# Nanobody variants against a UVR domain-containing protein

The target is a UVR domain-containing protein from Araneoidea: MFVSLKENMDVTPLKTQRKSLRTSITLSAKVIEEELMKEVPHVDELSILKRQISDKFSRLEKCQRGISNIILKEETDELAYEEDFMKAEIYRDRFSELCAKKKDYL

Our starting nanobody, numbered sequentially along its chain, is: DVQLVESGGGLVQPGGSLRLSCVASGFSISDYYTGWVRQAPGKGLEWVSEISRSGRTLFADSVKGRFAISRDNAKNTLYLQMNRLKPEDTAVYYCARGEEKGDQFAYAGQGTQVTVSS

Modelled complex:
């Protein structure tokens, strides 16, 4: 029995969730960057923000894996996978850069 | 110097309507993806709607058919028309803009409160 794979693999809800997570992470990262430039950063606020960003990033990675799997099953558009992968790598690099700005209170 | 200033929020009864406005400065809204995100009390940020550079619109399933997005390029202003409002639409609504490349928002305003309560 053949089941319609398109109906079971709609990527739109995952892309919506990804956009929400990417937006939230990007805005929170700007707040952290501004706070780290201060002479006396608010350590408790930074710890909360870093914890929240780590959680959002973990959820983003799960969401990204789901999207990548769906795109790969659509074998007719290799460029779409490569473009999506490259955008995702940019986000991963930015998160790694934020984590590499280590201070005792982060 | 990107700025986004939202207005038009308030208290409304279920089934009512509101129109949000967002005045942009430091860029032309016709050059970027712009749209709306919201944050309900105790919840994460939720993408609501966007309008592309060419004017194509997209909506989250939870608001599709009830909300409309538009812009006035001459006034550099983005709008969100919200109809048939429900209590679960209660949130702070943020006007947002993307980067030149990418499909996520990277700038947001300070937000305007929308409260839907009987």
């Amino acid at each position: 029995m053949f089941v319609s794979l398109k109906e079971n693999m709609d990527v739109t809800p995952l892309k919506t969730q990804r956009k929400s997570l990417r937006t939230s992470i990007t805005l929170s990262a700007k707040v952290i960057e501004e706070e780290l430039m201060k002479e006396v950063p608010h350590v408790d606020e930074l710890s909360i923000l870093k914890r929240q960003i780590s959680d959002k990033f973990s959820r983003l990675e799960k969401c990204q894996r789901g999207i990548s799997n769906i795109i790969l099953k659509e074998e007719t558009d290799e460029l779409a996978y490569e473009e999506d992968f490259m955008k995702a790598e940019i986000y991963r690099d930015r998160f790694s850069e934020l984590c590499a700005k280590k201070k005792d209170y982060l | 110097d990107v700025q986004l200033v939202e207005s038009g929020g308030g208290l409304v009864q279920p089934g009512g309507s509101l129109r949000l406005s967002c005045v942009a400065s430091g860029f032309s809204i016709s050059d970027y993806y712009t749209g709306w995100v919201r944050q309900a009390p105790g919840k994460g940020l939720e993408w609501v709607s966007e309008i592309s550079r060419s004017g194509r619109t997209l909506f989250a399933d939870s608001v599709k058919g009830r909300f409309a997005i538009s812009r006035d390029n001459a006034k550099n202003t983005l709008y969100l028309q919200m109809n048939r409002l429900k209590p679960e639409d209660t949130a702070v609504y943020y006007c947002a803009r993307g980067e030149e490349k990418g499909d996520q928002f990277a700038y947001a305003g300070q937000g305007t409160q929308v409260t839907v309560s009987s």

Every structure here, and every rise, fall or lack of change in affinity, is computed rather than measured.

1. We begin with Gln104→Leu/Tyr107→Gln in the nanobody. Gln104 rests against target Arg22 and Tyr91, while Tyr107 grazes target Leu27 and Lys30. Predicted affinity decreases, so the starting design remains the current lead. The variant cannot be placed reliably on the target, though leucine may be a poor match for the polar groups around position 104.

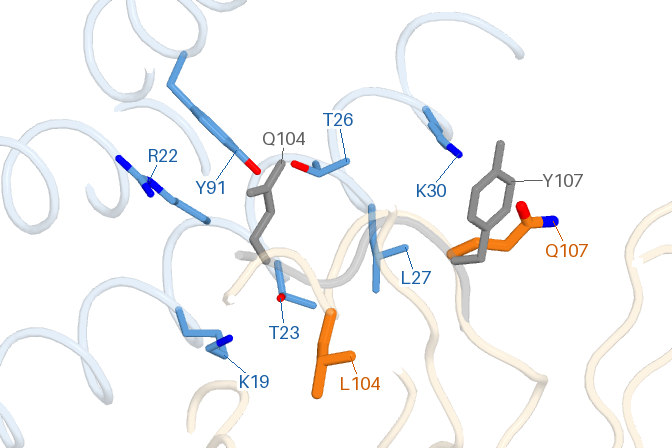
Gln104→Leu/Tyr107→Gln is overlaid on the earlier pose near target Arg22, Leu27, Lys30 and Tyr91, with old side chains gray, new ones orange and target residues blue. Dashes in these pictures mark polar contacts in a single prediction; the discussion ignores those that don't recur across predictions.

2. Next comes Asp103→Gly/Phe105→Gly/Tyr107→Phe. Asp103 forms salt bridges with target Arg18 and Arg22, Phe105 meets target Thr23 through packing and a backbone hydrogen bond, and Tyr107 is peripheral. The result is a decrease in predicted affinity. No dependable pose emerges, but the glycines remove both a charge and a packing surface, and either loss could matter.

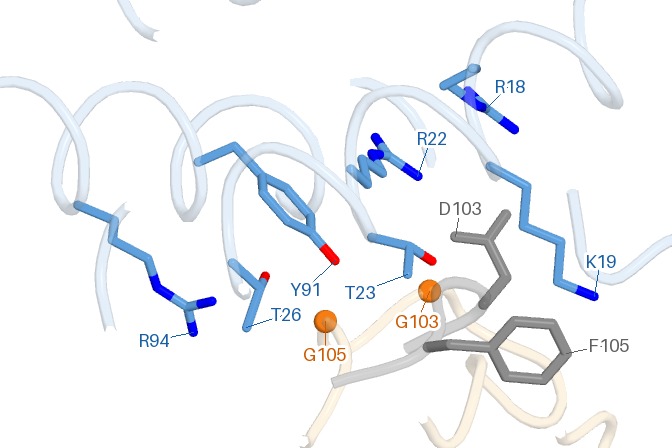
Asp103→Gly/Phe105→Gly is shown with target Arg18, Arg22 and Thr23.

3. Now consider Glu50→Tyr/Gln104→Tyr/Phe105→Asn. Glu50 pairs with target Lys19, while Gln104 and Phe105 lie against target Arg22, Thr23 and Tyr91 between them. Predicted affinity decreases, and we keep the starting design. The new contacts are uncertain, although giving up a salt bridge plausibly contributes.

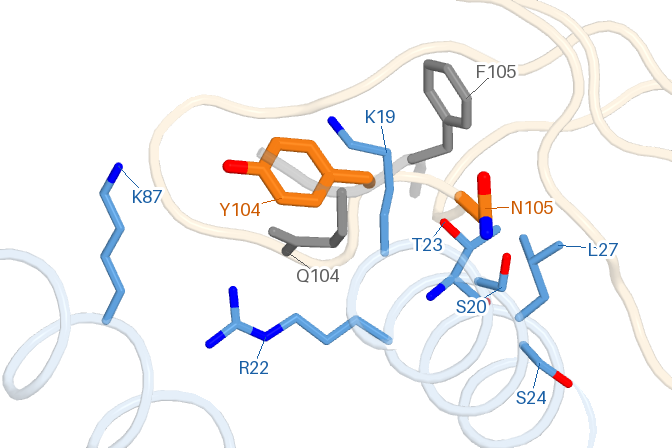
Gln104→Tyr/Phe105→Asn is overlaid on the earlier pose beside target Arg22 and Thr23.

4. In Lys101→Gly/Ala106→Ser, the lysine has no stable partner, and the alanine brushes target Thr26, Leu27 and Lys30. Predicted affinity increases, making this the current lead. Ser106 keeps the same light contacts, and Gly101 just reaches target Lys87. Removing a positive charge near a basic surface may help, as may glycine's flexibility, but we cannot separate the two mutations.

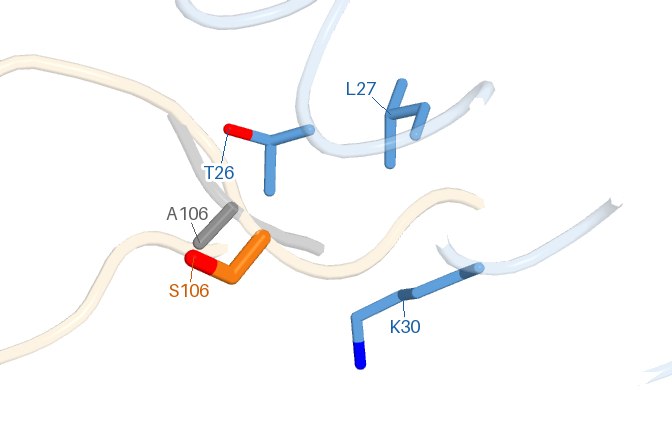
Ala106→Ser is shown with target Thr26, Leu27 and Lys30.

5. On that background we try Asp103→Ile/Ser106→Glu/Tyr107→Asp. Asp103 now pairs with target Arg18, Lys19 and Arg22 and has a backbone hydrogen bond with target Tyr91. The other two skim the target around Leu27 and Lys30. Predicted affinity decreases sharply. The pose is unresolved, but isoleucine cannot make those salt bridges, which is a likely part of the cost.

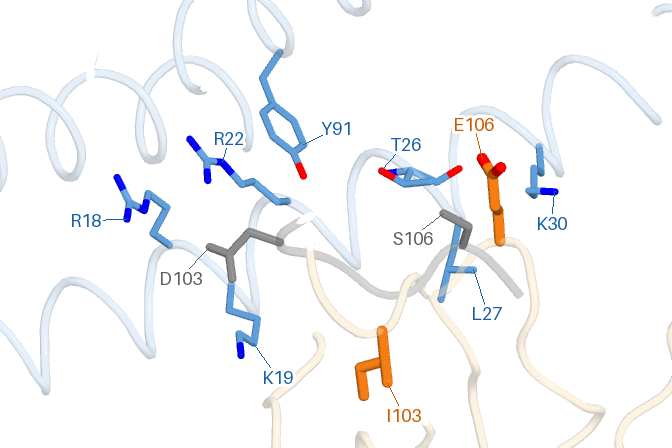
Asp103→Ile/Ser106→Glu is overlaid on the earlier pose near target Arg18, Lys19, Arg22 and Lys30.

6. Leu58→Phe/Tyr107→Arg changes two residues with glancing contacts, the first with target Lys19 and the second with target Leu27 and Lys30. We see a large decrease in predicted affinity. Arginine might be repelled by target Lys30, though without a trustworthy pose that is conjecture.

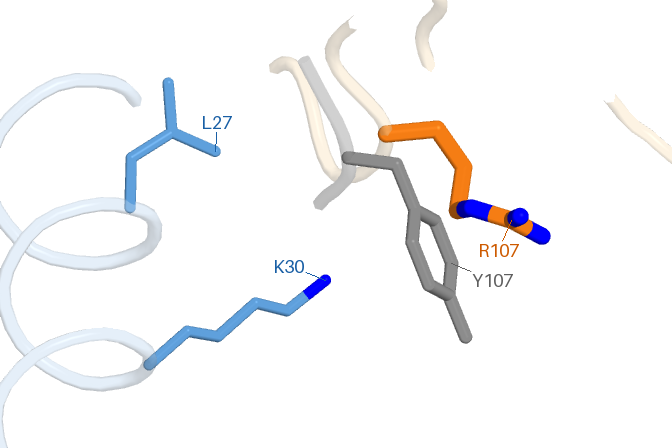
Tyr107→Arg appears beside target Leu27 and Lys30.

7. Take Gly101→Asp/Phe105→Ser. Gly101 lightly touches target Lys87, and Phe105 sits against target Thr23, with a backbone hydrogen bond to it. Predicted affinity decreases steeply, and no clear binding geometry remains. Losing the aromatic ring, the flexible glycine or both may unsettle the loop.

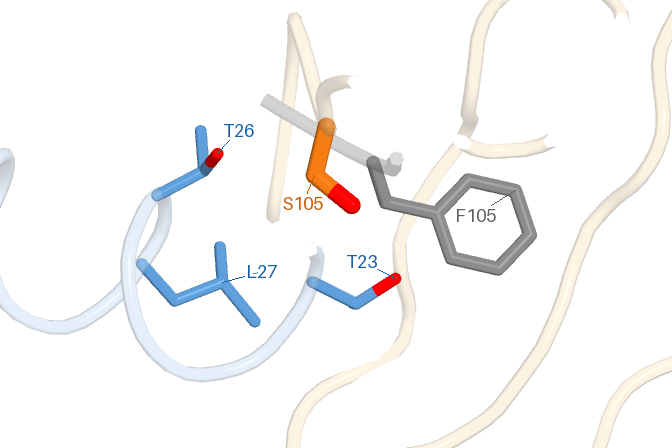
Phe105→Ser appears with target Thr23, Thr26 and Leu27.

8. Gln104→Asp changes a residue that now lies against target Arg22, Thr23, Thr26 and Tyr91, hydrogen-bonding to the tyrosine. Predicted affinity increases greatly, and this becomes the current lead. Asp104 keeps that bond and most of the packing, adding a hydrogen bond to target Thr26 and a salt bridge to target Arg94. Nearby, Gly101 gains a backbone hydrogen bond with target Lys87, and Asp103 settles against target Arg22. Here one mutation earns the credit, probably because a short acid suits both the charge and the spacing of this site.

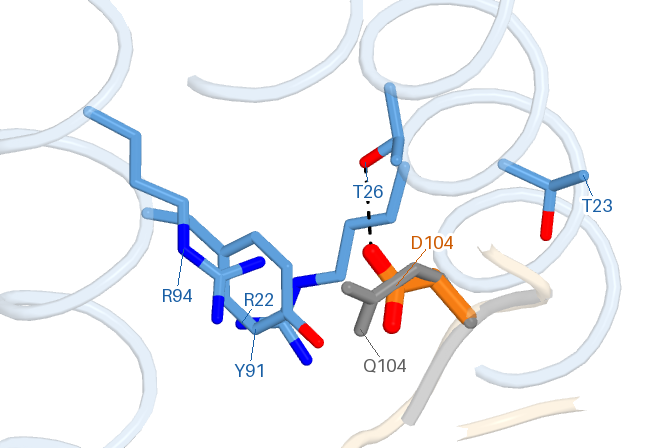
Gln104→Asp is shown among target Arg22, Thr23, Thr26, Tyr91 and Arg94.

9. We turn to Asp103→Tyr/Asp104→Leu/Ser106→Ile. Together the aspartates engage target Arg18, Lys19, Arg22 and Arg94, while Ser106 now has a backbone hydrogen bond with target Lys30. A large decrease in predicted affinity follows. We cannot assign new contacts, but removing both acids presumably leaves those positive charges poorly compensated.

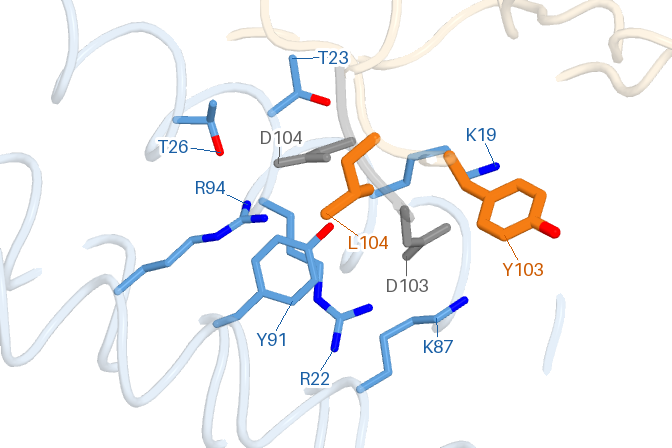
Asp103→Tyr/Asp104→Leu is overlaid on the earlier pose near target Lys19, Arg22, Tyr91 and Arg94.

10. Gly101→Arg/Asp104→Glu/Phe105→Gly alters residues that contact target Lys87, Arg94 and Thr23, respectively. Predicted affinity decreases markedly, and the placement becomes uncertain. Position 104 keeps its charge, so the cause could be its extra length, the positive charge at 101 or the missing ring at 105.

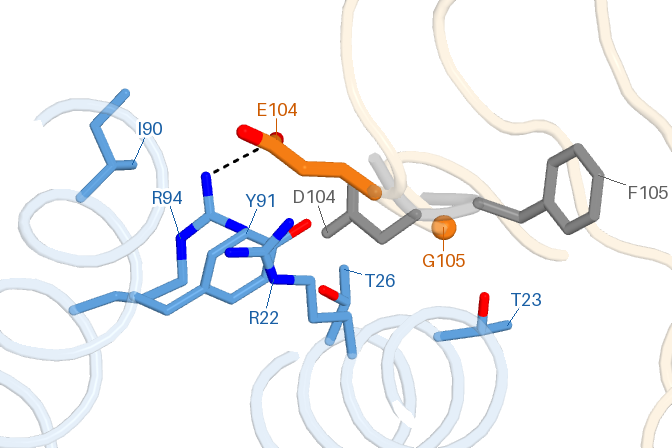
Asp104→Glu/Phe105→Gly is drawn with target Arg22, Thr23, Tyr91 and Arg94.

11. Next is Leu58→Glu/Gly102→Ala/Ser106→Asn. Leu58 grazes target Lys19, Gly102 grazes target Tyr91, and Ser106 has its backbone bond with target Lys30. Predicted affinity increases, and all three mutations enter the current lead. The contacts do not explain why: Glu58 has no consistent partner, and the others touch what they did before. Extra negative charge facing a basic target is one possibility.

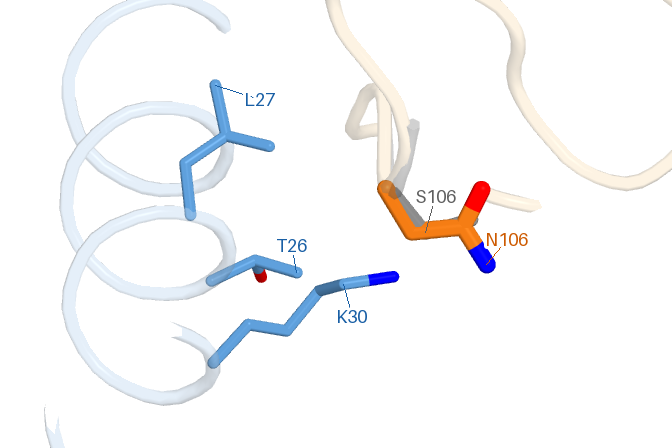
Ser106→Asn is drawn beside target Thr26, Leu27 and Lys30.

12. What about Gly101→Asp/Asp103→Tyr? Gly101 has its backbone bond with target Lys87, and Asp103 pairs with target Arg18, Lys19 and Arg22. Predicted affinity decreases sharply. Tyr103 leans on target Arg22 and Lys87 without salt bridges, and Asp101 makes no lasting contact. Net charge is unchanged, which suggests that where the acid sits matters.

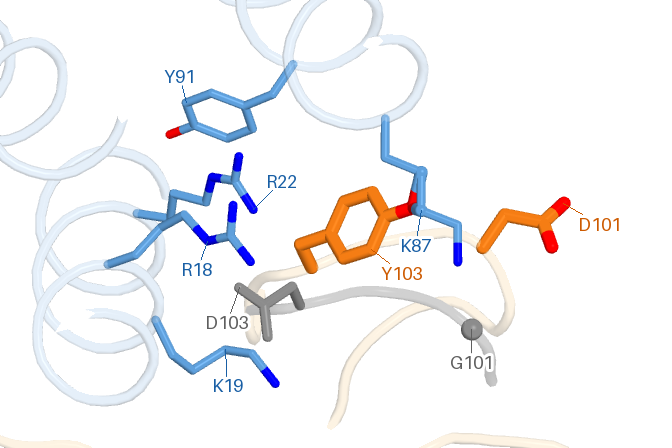
Gly101→Asp/Asp103→Tyr appears with target Arg18, Lys19, Arg22 and Lys87.

13. In Ala102→Met/Tyr107→Gln, the alanine only brushes target Tyr91, and the tyrosine does likewise with target Leu27 and Lys30. Predicted affinity is about unchanged, so the current lead stands. Met102 presses against target Tyr91, while Gln107 stays peripheral. Unless the effects cancel, neither the added packing nor the lost ring seems to count for much.

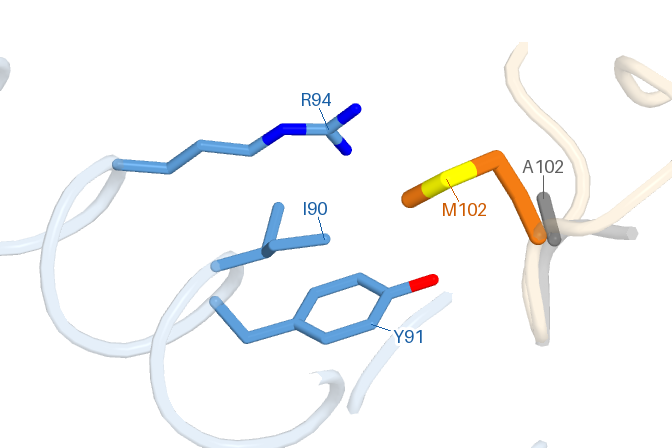
Ala102→Met is shown near target Ile90, Tyr91 and Arg94.

14. Asn106→Ser returns serine to the position that has a backbone hydrogen bond with target Lys30. Predicted affinity holds roughly steady, and we keep Asn106. Serine merely skims target Thr26, Leu27 and Lys30, so the bond appears dispensable. The gain in variant 11 therefore probably owes more to Glu58, Ala102 or both.

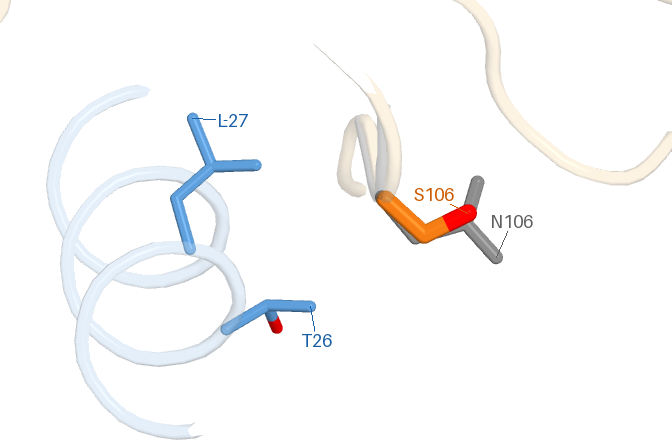
Asn106→Ser is shown beside target Thr26 and Leu27.

15. With Arg56→Lys/Glu100→Ser/Ala102→Ile, we change two residues lacking stable target contacts and one that grazes target Tyr91. The decrease in predicted affinity is large. Ile102 lies against target Ile90 and Arg94, while Gly101 and Asp103 lose their backbone bonds with the target, and Asp103 its packing against target Arg22. Since methionine seems tolerated at 102, isoleucine's branching may displace the loop, though the other mutations could also be responsible.

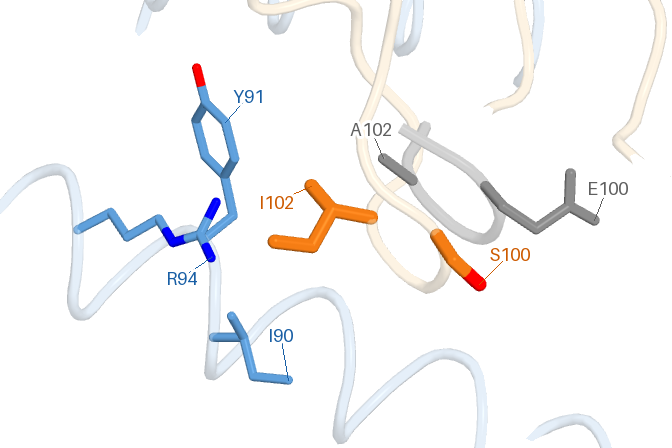
Glu100→Ser/Ala102→Ile appears near target Ile90, Tyr91 and Arg94.

16. Now take Gly101→Trp/Asp103→Gln/Asp104→Glu. Gly101 bonds with target Lys87, Asp103 with target Arg18, Lys19, Arg22 and Tyr91, and Asp104 with target Thr26, Tyr91 and Arg94. Predicted affinity decreases greatly. Trp101 rests on target Ile90 and Arg94, Gln103 makes only faint contacts, and Glu104 keeps the salt bridge but loses the hydrogen bond to target Tyr91. Added hydrophobic contact apparently cannot replace the lost polar interactions.

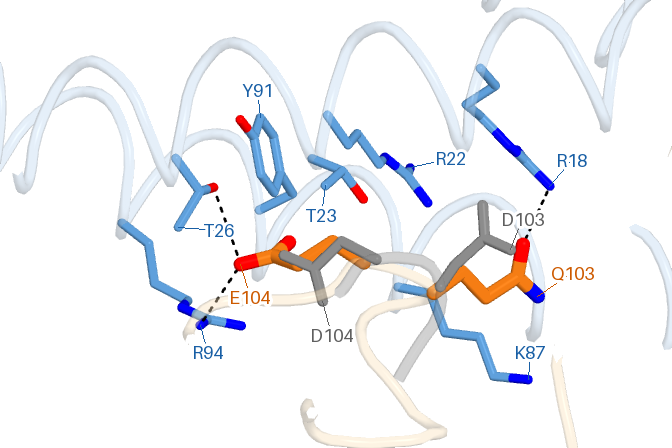
Asp103→Gln/Asp104→Glu is drawn among target Arg18, Arg22, Thr26, Tyr91 and Arg94.

The best design overall is variant 11, with predicted affinity far above that of the start and a confidently modelled interface. It carries Leu58→Glu/Lys101→Gly/Gly102→Ala/Gln104→Asp/Ala106→Asn.

Its sequence is: DVQLVESGGGLVQPGGSLRLSCVASGFSISDYYTGWVRQAPGKGLEWVSEISRSGRTEFADSVKGRFAISRDNAKNTLYLQMNRLKPEDTAVYYCARGEEGADDFNYAGQGTQVTVSS

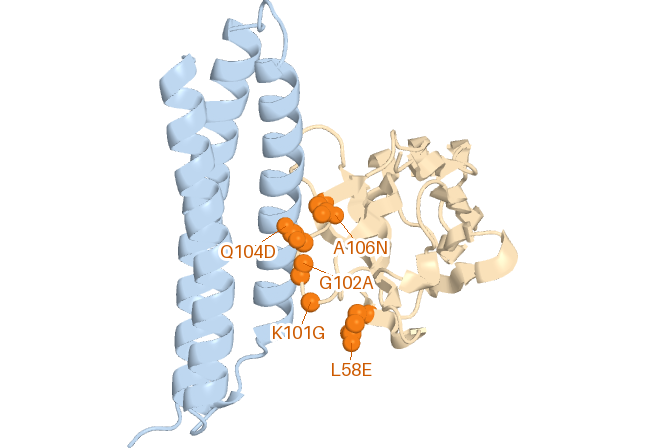
The final complex shows the target in pale blue and the nanobody in pale orange, with side chains that differ from the start as orange spheres.

So what does this target want? The predictions favor well-placed acids against its basic, largely helical surface: Asp103 facing target Arg18, Lys19 and Arg22, Asp104 facing target Thr26, Tyr91 and Arg94, and Glu50 paired with target Lys19. Of these, only Asp104 is tested alone.

They also favor keeping a flexible glycine at nanobody position 101 and the aromatic Phe105 against target Thr23. Nanobody Leu45, Trp47 and Ala108, never varied here, supply packing along the target from Thr16 to Leu27. There is some latitude in the binder for alanine or methionine at 102, serine or asparagine at 106, and tyrosine or glutamine at 107.

Judging from combined mutations, the predictions argue against neutralizing the interface acids, lengthening the side chain at 104, removing the ring at 105, or placing a larger residue at 101, isoleucine at 102 or arginine at 107.